Fitting an antibody to a charged site on a UPF0235 protein

A surface that mixes long, charged side chains with exposed backbone and small hydrophobic patches poses an awkward problem. Covering it strips water from polar groups, so a binder must supply replacement partners while also fitting the nonpolar ground between them. The target here, UPF0235 protein E6J72_11865 from a Deltaproteobacteria bacterium, presents such a surface to an antibody Fv.

Target sequence: MTAGDVKRAVLHVRVVPRAARAALTRDQAGRWRAHVTAPPIDGAANRALVALLADRLGLPKRAFALLRGERGRDKIVAVEGASAAEIDTRLGDVVSRVDKTPRRG

Starting antibody: VH: QVQLQQSGTELMRPGASVKISCKAFGYTFTDYIMNWMKQRPGQGLDWIGYIDPSNDDTTNNRKFKGKATLTVDRSSSTAYMELSSLTSEDSAVYYCARFDRYRFGSDYWGQGTLVTVSA VL: DIVLTQSPTYLAVSLGQRATISCRASESVSFFGTSFLHWYQQKPGQPPKLLIYRASKLDSGIPARFSGSGSRTDFTLTINPVETDDVATYYCQQTRGDPLTFGSGTKLEIK

Predicted starting complex, target first:
Amino acid sequence: MTAGDVKRAVLHVRVVPRAARAALTRDQAGRWRAHVTAPPIDGAANRALVALLADRLGLPKRAFALLRGERGRDKIVAVEGASAAEIDTRLGDVVSRVDKTPRRG
Amino acid sequence: QVQLQQSGTELMRPGASVKISCKAFGYTFTDYIMNWMKQRPGQGLDWIGYIDPSNDDTTNNRKFKGKATLTVDRSSSTAYMELSSLTSEDSAVYYCARFDRYRFGSDYWGQGTLVTVSA
Amino acid sequence: DIVLTQSPTYLAVSLGQRATISCRASESVSFFGTSFLHWYQQKPGQPPKLLIYRASKLDSGIPARFSGSGSRTDFTLTINPVETDDVATYYCQQTRGDPLTFGSGTKLEIK
């Protein structure tokens, strides 16, 4: 096992099934919310979550492993090949921010 | 010691179907995705698809859509690939290979299964 | 599809010299500092064997005379010094995108 040189991140995501469209947002507490069109049955929501994350991060589905999700909407997802900081950088443009400083341009 | 043992050589006629097995030893079968590759002489390696044995999720190369069907039997730690409607273009060596998420590549390969399709 | 172009197709090297094999991807196979590009060795009658994973990481049991480098689209496998056991065909593979793709191979011979 050569885990010492492998990047891996863990995401805490709340799934909102039966959404009108797929979307990934952050709430005011900073938690990820994954809006998926799939119903919450037979793993469909879990597959839709992985597909959404893979699309938004630009990583293949095989990079994602569901670590916890037995309680329906609250999921813990491992992402292989990326650090938490790199994921935050890639996903940072998806979330509306509370501005600390007004933009000038 | 991780090992993937594939079924033996298949001599087939056009139009038939064949099912190739890949039995896994020495690791927890459901922890690793299984890849399948095709190798024709002089044409290198083609990826056919993979299956996640933990949930039966598959992804196939569109080049092999309708040609290859991937399944697993978790109780026997065996992956299967069925090739349908065989033609001479299907004559090749077929490999199963374990995908390791940490390496993000295939760290162990089966010995290969030769399929020959001739009239 | 991400196309991997290997060069040269054939490579003849004297024992003890350096062999260099190139793999160029049609688009980046990297996510930030992680490259999803791997090298395999295949000897006649055998399955491929993983040598280098994630561009530069030497797999367990592979001799240190094998090394890999590169990022994004340009990658190199180096064998130094070349030994008789290295006569084989070498393939690069990307696993960043679907479908997974391989280079066309480089056949190494001892001259």
């Amino acid at each position: 096992m050569t885990a010492g040189d492998v990047k891996r991140a863990v995401l805490h995501v709340r799934v909102v099934p039966r959404a009108a469209r797929a979307a990934l947002t952050r709430d005011q507490a900073g938690r990820w919310r994954a809006h998926v069109t799939a119903p919450p049955i037979d793993g469909a929501a879990n597959r839709a979550l992985v597909a959404l994350l893979a699309d938004r991060l630009g990583l293949p589905k095989r990079a994602f492993a569901l670590l916890r999700g037995e309680r329906g909407r609250d999921k813990i997802v491992a992402v292989e090949g990326a650090s938490a900081a790199e994921i935050d950088t890639r996903l940072g443009d998806v979330v509306s921010r509370v501005d600390k400083t007004p933009r000038r341009g | 010691q991780v090992q993937l043992q594939q079924s033996g050589t298949e001599l087939m006629r056009p139009g038939a179907s064949v099912k190739i097995s890949c039995k896994a030893f020495g690791y927890t079968f459901t922890d690793y995705i299984m890849n399948w590759m095709k190798q024709r002489p002089g044409q290198g390696l083609d990826w056919i698809g993979y299956i996640d044995p933990s949930n039966d999720d598959t992804t196939n190369n569109r080049k092999f859509k309708g040609k290859a069907t991937l399944t697993v039997d978790r109780s026997s730690s065996t992956a299967y690939m069925e090739l349908s409607s065989l033609t001479s273009e299907d004559s090749a060596v077929y490999y199963c290979a374990r995908f390791d998420r940490y390496r993000f590549g295939s760290d162990y390969w089966g010995q290969g299964t030769l399929v020959t399709v001739s009239a | 599809d991400i196309v991997l172009t290997q060069s040269p197709t054939y490579l003849a090297v004297s024992l003890g010299q350096r062999a260099t094999i190139s793999c160029r991807a049609s688009e980046s196979v990297s996510f930030f500092g992680t490259s999803f590009l791997h090298w395999y060795q295949q000897k006649p009658g055998q399955p491929p064997k993983l040598l280098i994973y994630r561009a530069s990481k030497l797999d367990s049991g592979i001799p240190a005379r094998f090394s890999g480098s590169g990022s994004r689209t340009d990658f190199t496998l180096t064998i130094n010094p070349v030994e008789t056991d290295d006569v084989a065909t070498y393939y690069c593979q990307q696993t960043r995108g679907d479908p997974l793709t391989f280079g066309s191979g480089t056949k190494l011979e001892i001259k």

All structures and all shifts in binding are computed, and none has been checked by measurement. Numbering runs sequentially along each chain, without an antibody numbering scheme. Each round edits the best design so far, called the reference.

In the starting model, target Arg62 lies among heavy-chain Ile33, Phe99 and Phe104 and light-chain Thr95, Asp98 and Leu100. The first light-chain binding loop, CDR-L1, covers a patch around target Leu59, Gly81 and Ala82.

Round 1 tries light-chain Phe31→Leu, and the predicted effect is negative. In the reference, this CDR-L1 ring rests against target Leu59, Ala82 and Arg90. With leucine, the antibody cannot be placed reliably. A smaller side chain may cover the patch less well, and phenylalanine stays.

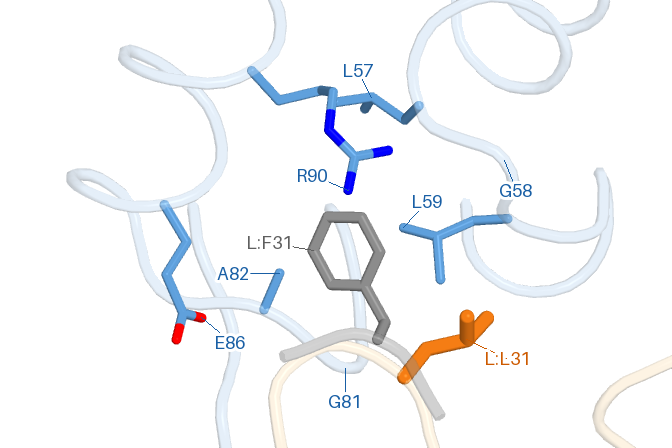
Light-chain Phe31→Leu, with the old side chain in gray, the new one in orange and target residues, including Leu59, Ala82 and Arg90, in blue. In every panel, a dashed line is a polar contact in that particular model; some don't hold up in repeat predictions, and the text doesn't count them.

In round 2, light-chain Tyr53→Gln gives a variant predicted to bind far more weakly. This framework tyrosine has no consistent contact with the target, and the variant's position is uncertain, so contacts do not explain the loss. The edit is dropped.

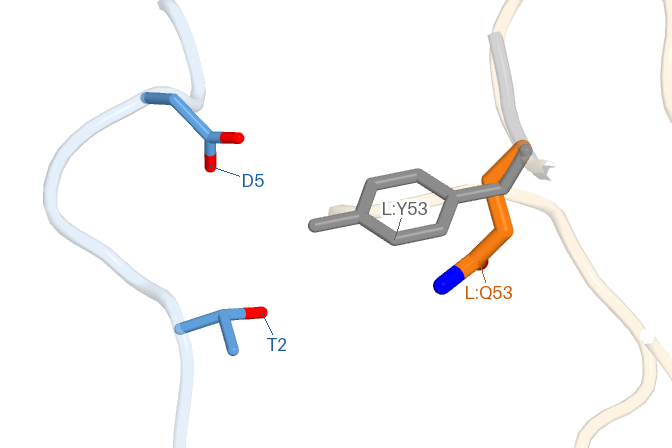
Light-chain Tyr53→Gln, overlaid on the reference pose near target Thr2 and Asp5.

Round 3 combines light-chain Phe36→Leu/Arg54→Leu, with a strongly negative predicted effect. Phe36 lies against target Leu59 and Gly81, while Arg54, in CDR-L2, touches target Val6 and hydrogen-bonds to the Asp5 backbone. Leucine offers neither a ring nor a side-chain donor, and no dependable complex emerges. Either edit could be responsible, and neither is kept.

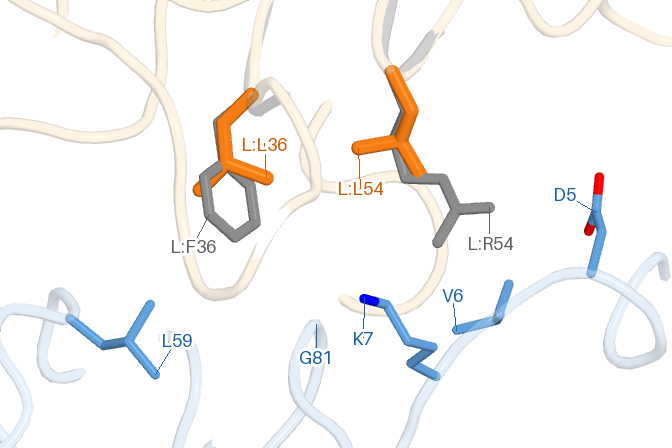
Light-chain Phe36→Leu/Arg54→Leu, overlaid on the reference pose with target Asp5, Val6, Leu59 and Gly81.

Round 4 makes heavy-chain Phe99→Ser/light-chain Asp98→Glu. The variant is predicted to bind much more weakly and is set aside. Both original residues meet target Arg62, the ring by packing and the aspartate through a salt bridge. The new arrangement is unresolved, but serine may remove a wall of the pocket, and the longer glutamate may misplace its charge.

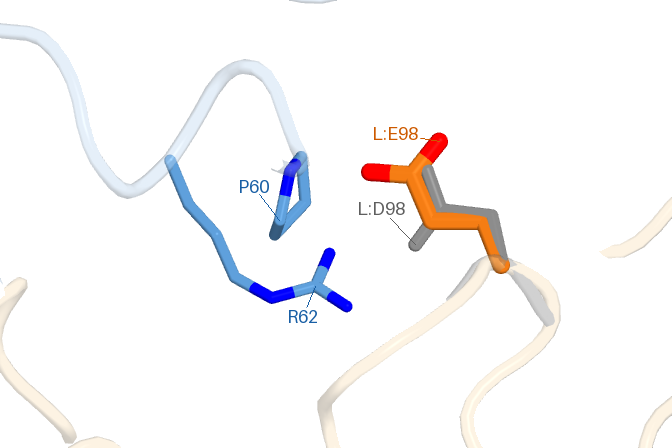
Light-chain Asp98→Glu, overlaid on the reference pose beside target Pro60 and Arg62.

For round 5, heavy-chain Phe104→Val/light-chain Thr34→Tyr, the predicted effect is large and negative. Phe104, in CDR-H3, spans target Pro60, Arg62 and Ala63, and Thr34 hydrogen-bonds to the backbone of target Gly81. Valine may reach too little, or tyrosine may crowd a close approach, though there is no trustworthy structure to tell. The starting design remains the reference.

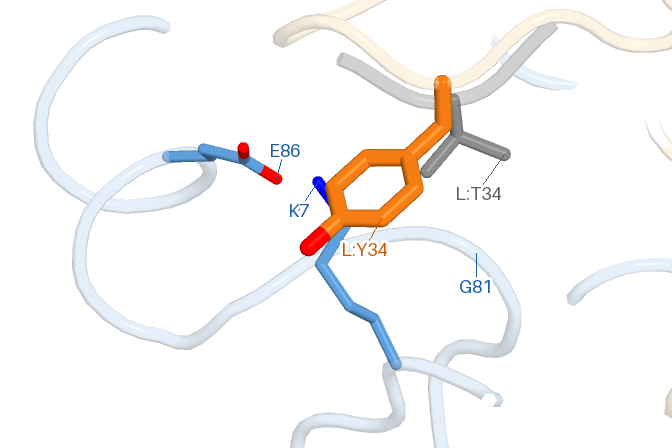
Light-chain Thr34→Tyr, overlaid on the reference pose with target Lys7, Gly81 and Glu86.

Round 6 tries heavy-chain Tyr102→Arg. This design is predicted to bind more tightly and becomes the reference. The CDR-H3 tyrosine leans on target Val6, whereas arginine only grazes Val6 and Glu80, and light-chain Phe31 loses contact with target Arg90. Attraction to the acidic Glu80 is a plausible contributor, although such faint contacts do not establish it.

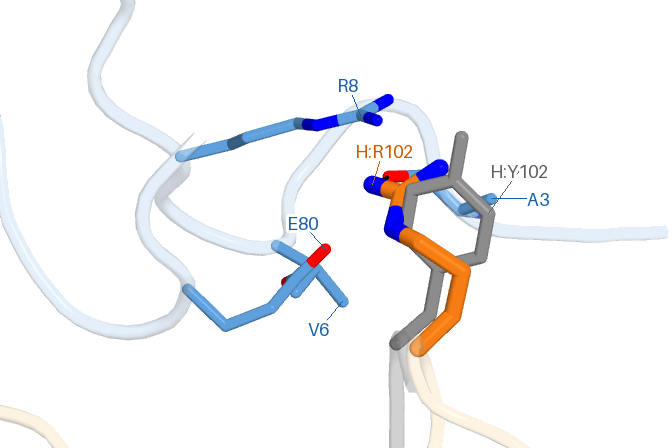
Heavy-chain Tyr102→Arg among target Ala3, Val6, Arg8 and Glu80.

Round 7 pairs heavy-chain Tyr50→Val/light-chain Phe32→Pro, and the predicted effect is strongly negative. Tyr50, in CDR-H2, lies against target Arg62 and hydrogen-bonds to it, while valine makes no lasting contact. Phe32 rests on target Glu86, while proline only skims Lys7, Gly81 and Glu86. These losses apparently outweigh a new contact between heavy-chain Arg101 and target Ala65, and both rings stay.

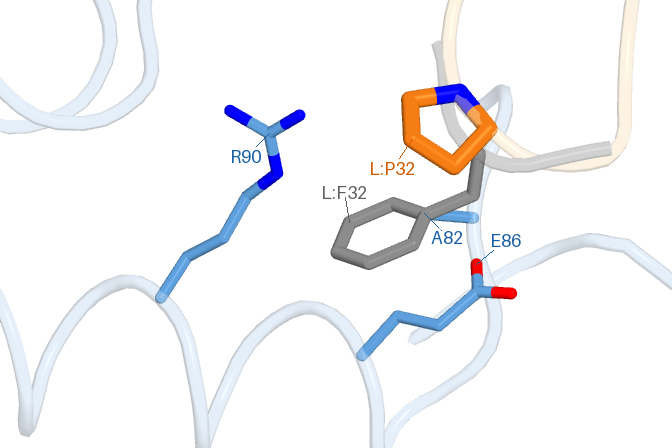
Light-chain Phe32→Pro beside target Ala82, Glu86 and Arg90.

With light-chain Gly97→Gln/Asp98→Lys in round 8, the antibody is predicted to bind far more weakly. In the reference, these CDR-L3 residues hold target Arg62 through the glycine backbone and the aspartate carboxylate. The variant has no convincing placement and is discarded. Lysine probably repels the arginine, and replacing glycine could also distort the loop.

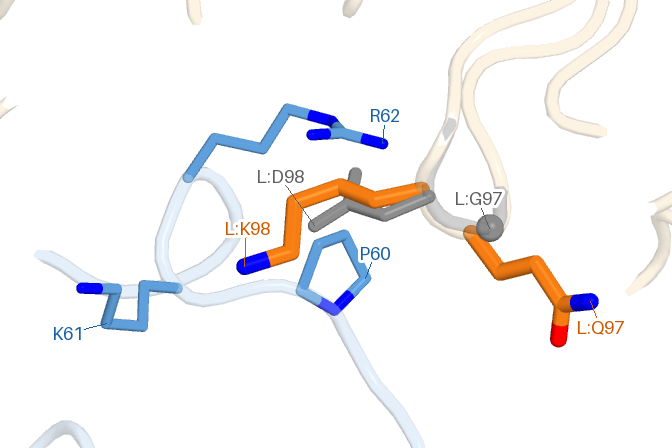
Light-chain Gly97→Gln/Asp98→Lys, overlaid on the reference pose with target Pro60, Lys61 and Arg62.

Round 9 brings light-chain Phe31→Met/Gly33→Gln, whose predicted effect is neutral. Position 31 trades contacts with target Leu59, Ala82 and Ile87 for Gly58 and Leu59, while position 33 still just brushes target Lys7. Light-chain Phe32 gains a backbone hydrogen bond to target Lys7 and contact with Leu59, and heavy-chain Arg103 reaches target Ala3. Gains and losses seem to cancel, and the reference stands.

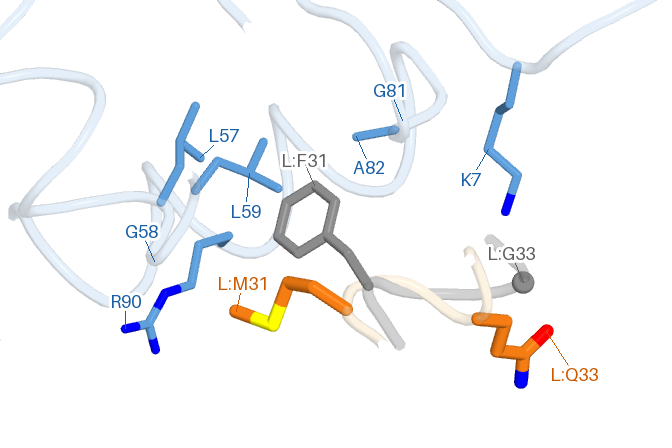
Light-chain Phe31→Met/Gly33→Gln near target Lys7, Gly58, Leu59 and Ala82.

Round 10 introduces heavy-chain Phe99→Trp/light-chain Leu100→Arg, and the result is predicted to bind much more weakly. Both original side chains line the space around target Arg62. Tryptophan may overfill it, and a second arginine would bring like charges together, but the variant's pose is too uncertain to confirm either idea. Neither edit is kept.

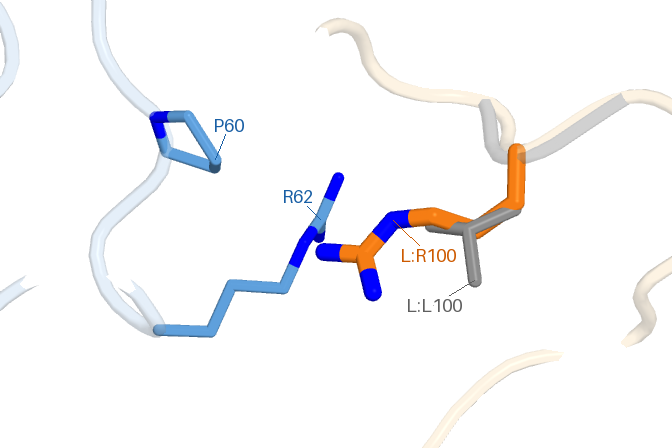
Light-chain Leu100→Arg, overlaid on the reference pose beside target Pro60 and Arg62.

In round 11, heavy-chain Ile33→Leu/Arg101→Tyr has a strongly negative predicted effect. Ile33, in CDR-H1, touches target Arg62, and Arg101, in CDR-H3, hydrogen-bonds to that residue's backbone. Altered branching or the loss of arginine's flexible donor could spoil the fit. No reliable complex distinguishes these explanations, and the reference is unchanged.

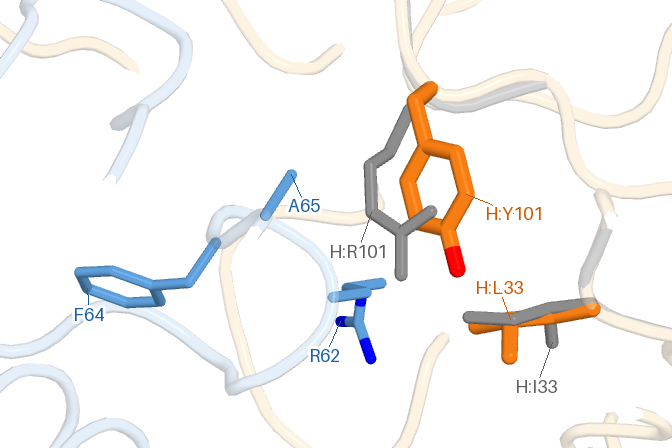
Heavy-chain Ile33→Leu/Arg101→Tyr, overlaid on the reference pose with target Arg62, Phe64 and Ala65.

Round 12 combines heavy-chain Phe104→Gln/light-chain Phe31→Tyr. The predicted effect is positive, and both edits enter the reference. Phe104 covers target Pro60, Arg62, Ala63 and Glu80. Glutamine keeps the Ala63 contact and hydrogen-bonds to the Arg62 backbone, while heavy-chain Arg101 gives up its bond there. Tyr31 retains target Leu59 and Ala82, loses Ile87, and reaches Leu57, hydrogen-bonding to its backbone. Each new side chain thus finds a backbone partner, which may explain the gain, but their contributions cannot be separated.

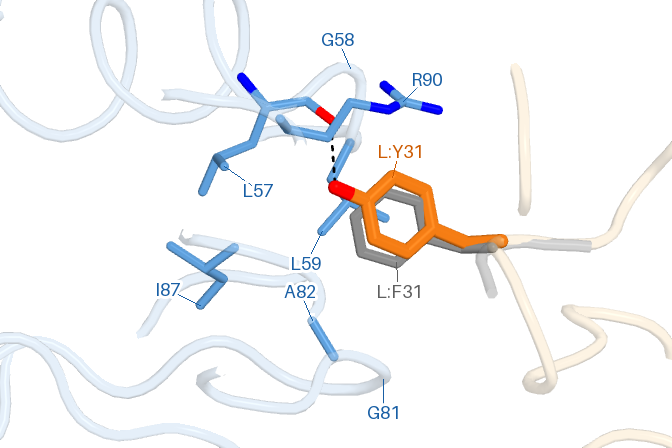
Light-chain Phe31→Tyr with target Leu57, Leu59, Ala82 and Ile87.

Round 13 tests light-chain Thr34→Val/Lys57→Arg, a variant predicted to bind more weakly. Valine touches target Lys7 and Gly81 but cannot make threonine's hydrogen bond to the Gly81 backbone. Position 57, in CDR-L2, moves from target Val6 to a salt bridge with Asp5. Light-chain Arg54 gains a bond to that aspartate's backbone, and light-chain Tyr53 leaves target Ala3. The missing hydroxyl may cost more than the new contacts return, and the pair is dropped.

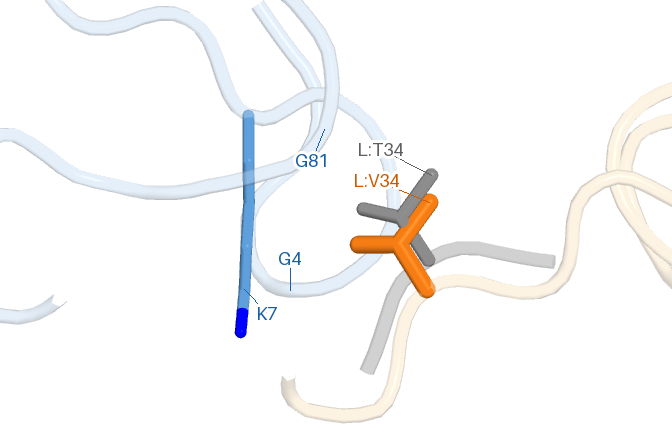
Light-chain Thr34→Val near target Gly4, Lys7 and Gly81.

For light-chain Thr34→Val/Thr95→Ile in round 14, the predicted effect is strongly negative, so the reference holds. Valine again lacks a hydroxyl for target Gly81. Thr95 bonds to target Arg62 through its own backbone, which isoleucine could in principle do too. Its extra bulk might displace CDR-L3, although the variant cannot be positioned well enough to show this.

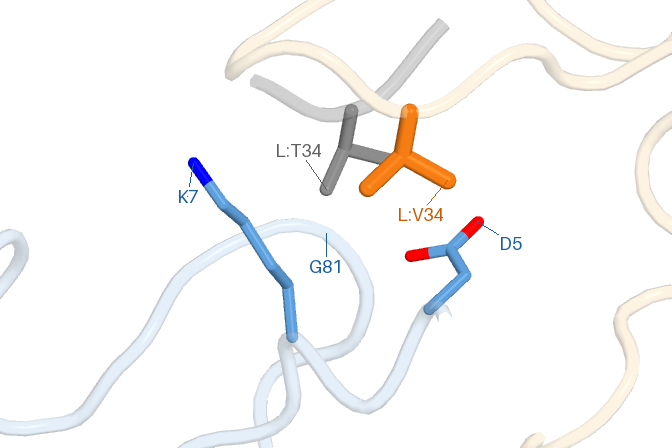
Light-chain Thr34→Val near target Asp5, Lys7 and Gly81.

Round 15 makes heavy-chain Arg102→Tyr/Arg103→Met, with a negative predicted effect. In the current reference, Arg102 forms a salt bridge with target Glu80 despite lying against the positive Arg8. Tyrosine settles on target Val6 instead, and methionine loses Arg103's slight contact with the target's first three residues. Light-chain contacts with target Ala3 and Val6 also vanish, though light-chain Lys57 reaches Asp5 and heavy-chain Arg101 regains its bond to the Arg62 backbone. The lost salt bridge is a likely cost, and both arginines stay.

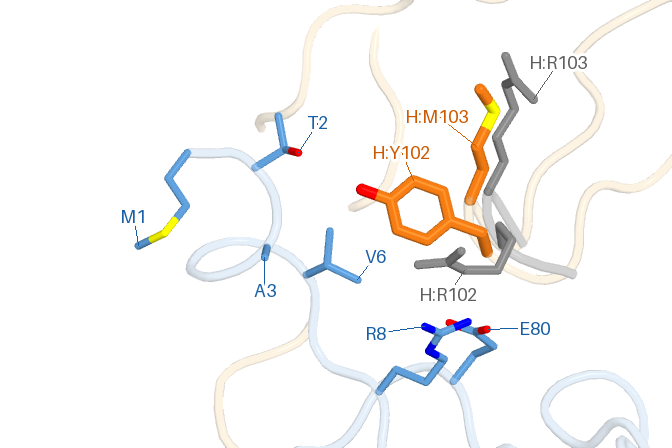
Heavy-chain Arg102→Tyr/Arg103→Met with target Met1, Thr2, Ala3, Val6, Arg8 and Glu80.

Round 16 pairs heavy-chain Arg102→Tyr/light-chain Thr95→Asp. This design is predicted to bind far more weakly and is not kept. Tyrosine touches target Arg8 and Glu80 without a salt bridge. Asp95 preserves the backbone bond to target Arg62, but the pocket rearranges: heavy-chain Tyr50 shifts its hydrogen bond to the Arg62 backbone, and heavy-chain Gln104 loses both its bond there and its contact with target Ala63. An extra acid near an arginine may therefore disturb a network that is already satisfied.

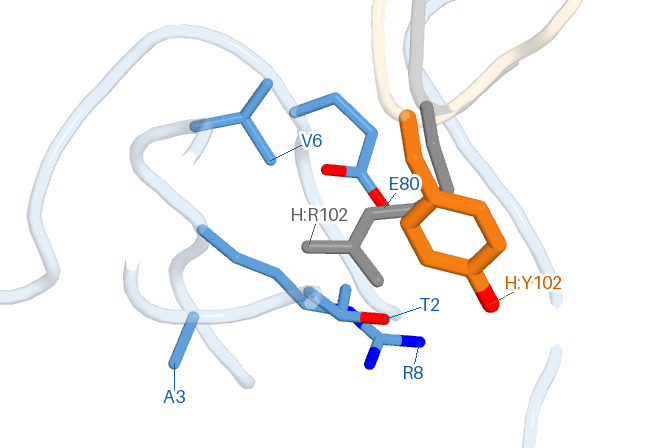
Heavy-chain Arg102→Tyr near target Val6, Arg8 and Glu80.

Round 17 tests light-chain Tyr31→Phe/Arg54→Lys. The variant is predicted to bind more tightly and becomes the reference. Phenylalanine gives up target Leu57 and covers Leu59, Gly81, Ala82 and Ile87. Lysine keeps the salt bridge to target Glu80 and lies against that residue, shedding arginine's contacts with Val6 and the Lys7 backbone. Elsewhere in the light chain, Phe32 gains target Ala82 and Lys57 gains target Asp5, while Phe36 loses target Leu59 and Tyr53 loses target Ala3. Better seating on the hydrophobic patch or at Glu80 could account for the gain.

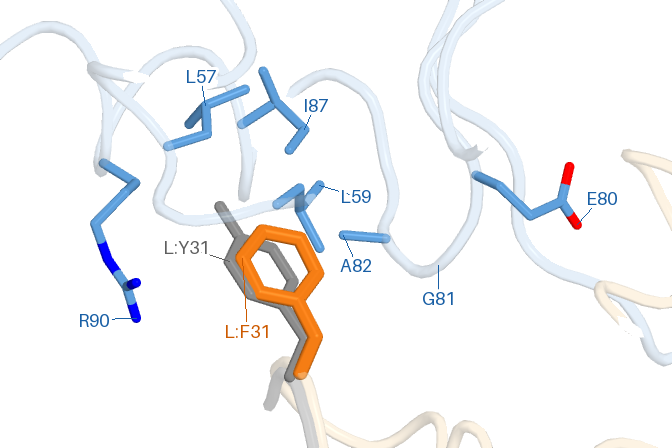
Light-chain Tyr31→Phe with target Leu57, Leu59, Gly81, Ala82 and Ile87.

Round 18 tries heavy-chain Arg102→Tyr alone, and the predicted effect is negative. Arginine contacts target Met1 and Arg8 and pairs with Glu80, whereas tyrosine scarcely reaches Asp5 and Glu80. Light-chain Lys57 also loses target Asp5. Arginine stays, in agreement with round 6 and with the inference that a positive charge suits this position.

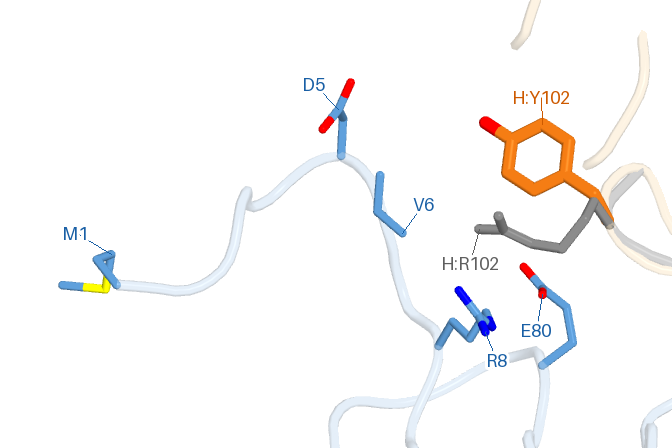
Heavy-chain Arg102→Tyr with target Met1, Asp5, Arg8 and Glu80.

The best design overall is the one from round 17. It differs from the start by heavy-chain Tyr102→Arg/Phe104→Gln and light-chain Arg54→Lys, since light-chain position 31 has returned to phenylalanine. It is predicted to bind far more tightly than the starting antibody, and its interface is modelled with confidence.

Final antibody: VH: QVQLQQSGTELMRPGASVKISCKAFGYTFTDYIMNWMKQRPGQGLDWIGYIDPSNDDTTNNRKFKGKATLTVDRSSSTAYMELSSLTSEDSAVYYCARFDRRRQGSDYWGQGTLVTVSA VL: DIVLTQSPTYLAVSLGQRATISCRASESVSFFGTSFLHWYQQKPGQPPKLLIYKASKLDSGIPARFSGSGSRTDFTLTINPVETDDVATYYCQQTRGDPLTFGSGTKLEIK

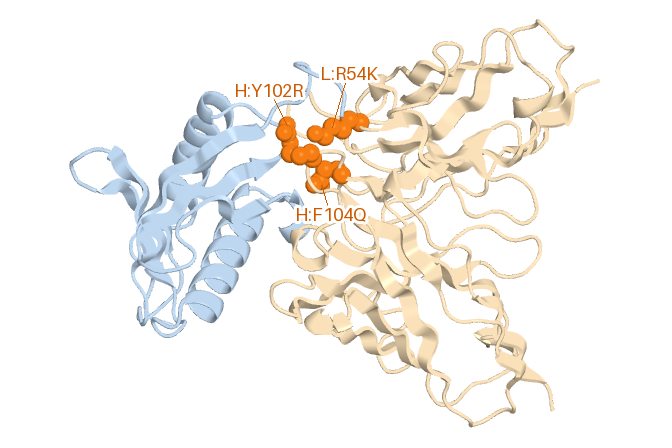
The whole final complex, with the target in pale blue, the antibody in pale orange and the side chains that differ from the start as orange spheres.

The predictions favor, above all, a closely fitted pocket for target Arg62. Heavy-chain Ile33, Tyr50 and Phe99 and light-chain Leu100 supply its walls, and light-chain Asp98 supplies the countercharge. Hydrogen bonds come from heavy-chain Tyr50 and the backbones of light-chain Thr95 and Gly97, while heavy-chain Gln104 offers an amide to the arginine's backbone. Variants that reshape those walls or add charges among them fare badly, although each carries two edits, so individual blame is uncertain.

Near target Glu80, the predictions favor long, positive side chains: arginine at heavy-chain 102, the one gain isolated by single edits, and lysine at light-chain 54. Over target Leu59, Gly81 and Ala82, they favor aromatic rings at light-chain 31 and 32 and a small hydroxyl-bearing residue at light-chain 34. Methionine at light-chain 31 is tolerated in one pairing, but leucine is best avoided, as is glutamine in place of light-chain framework Tyr53. Overall, the modelled target prefers a binder that partners its exposed backbone and charges while leaving the enclosure around Arg62 intact.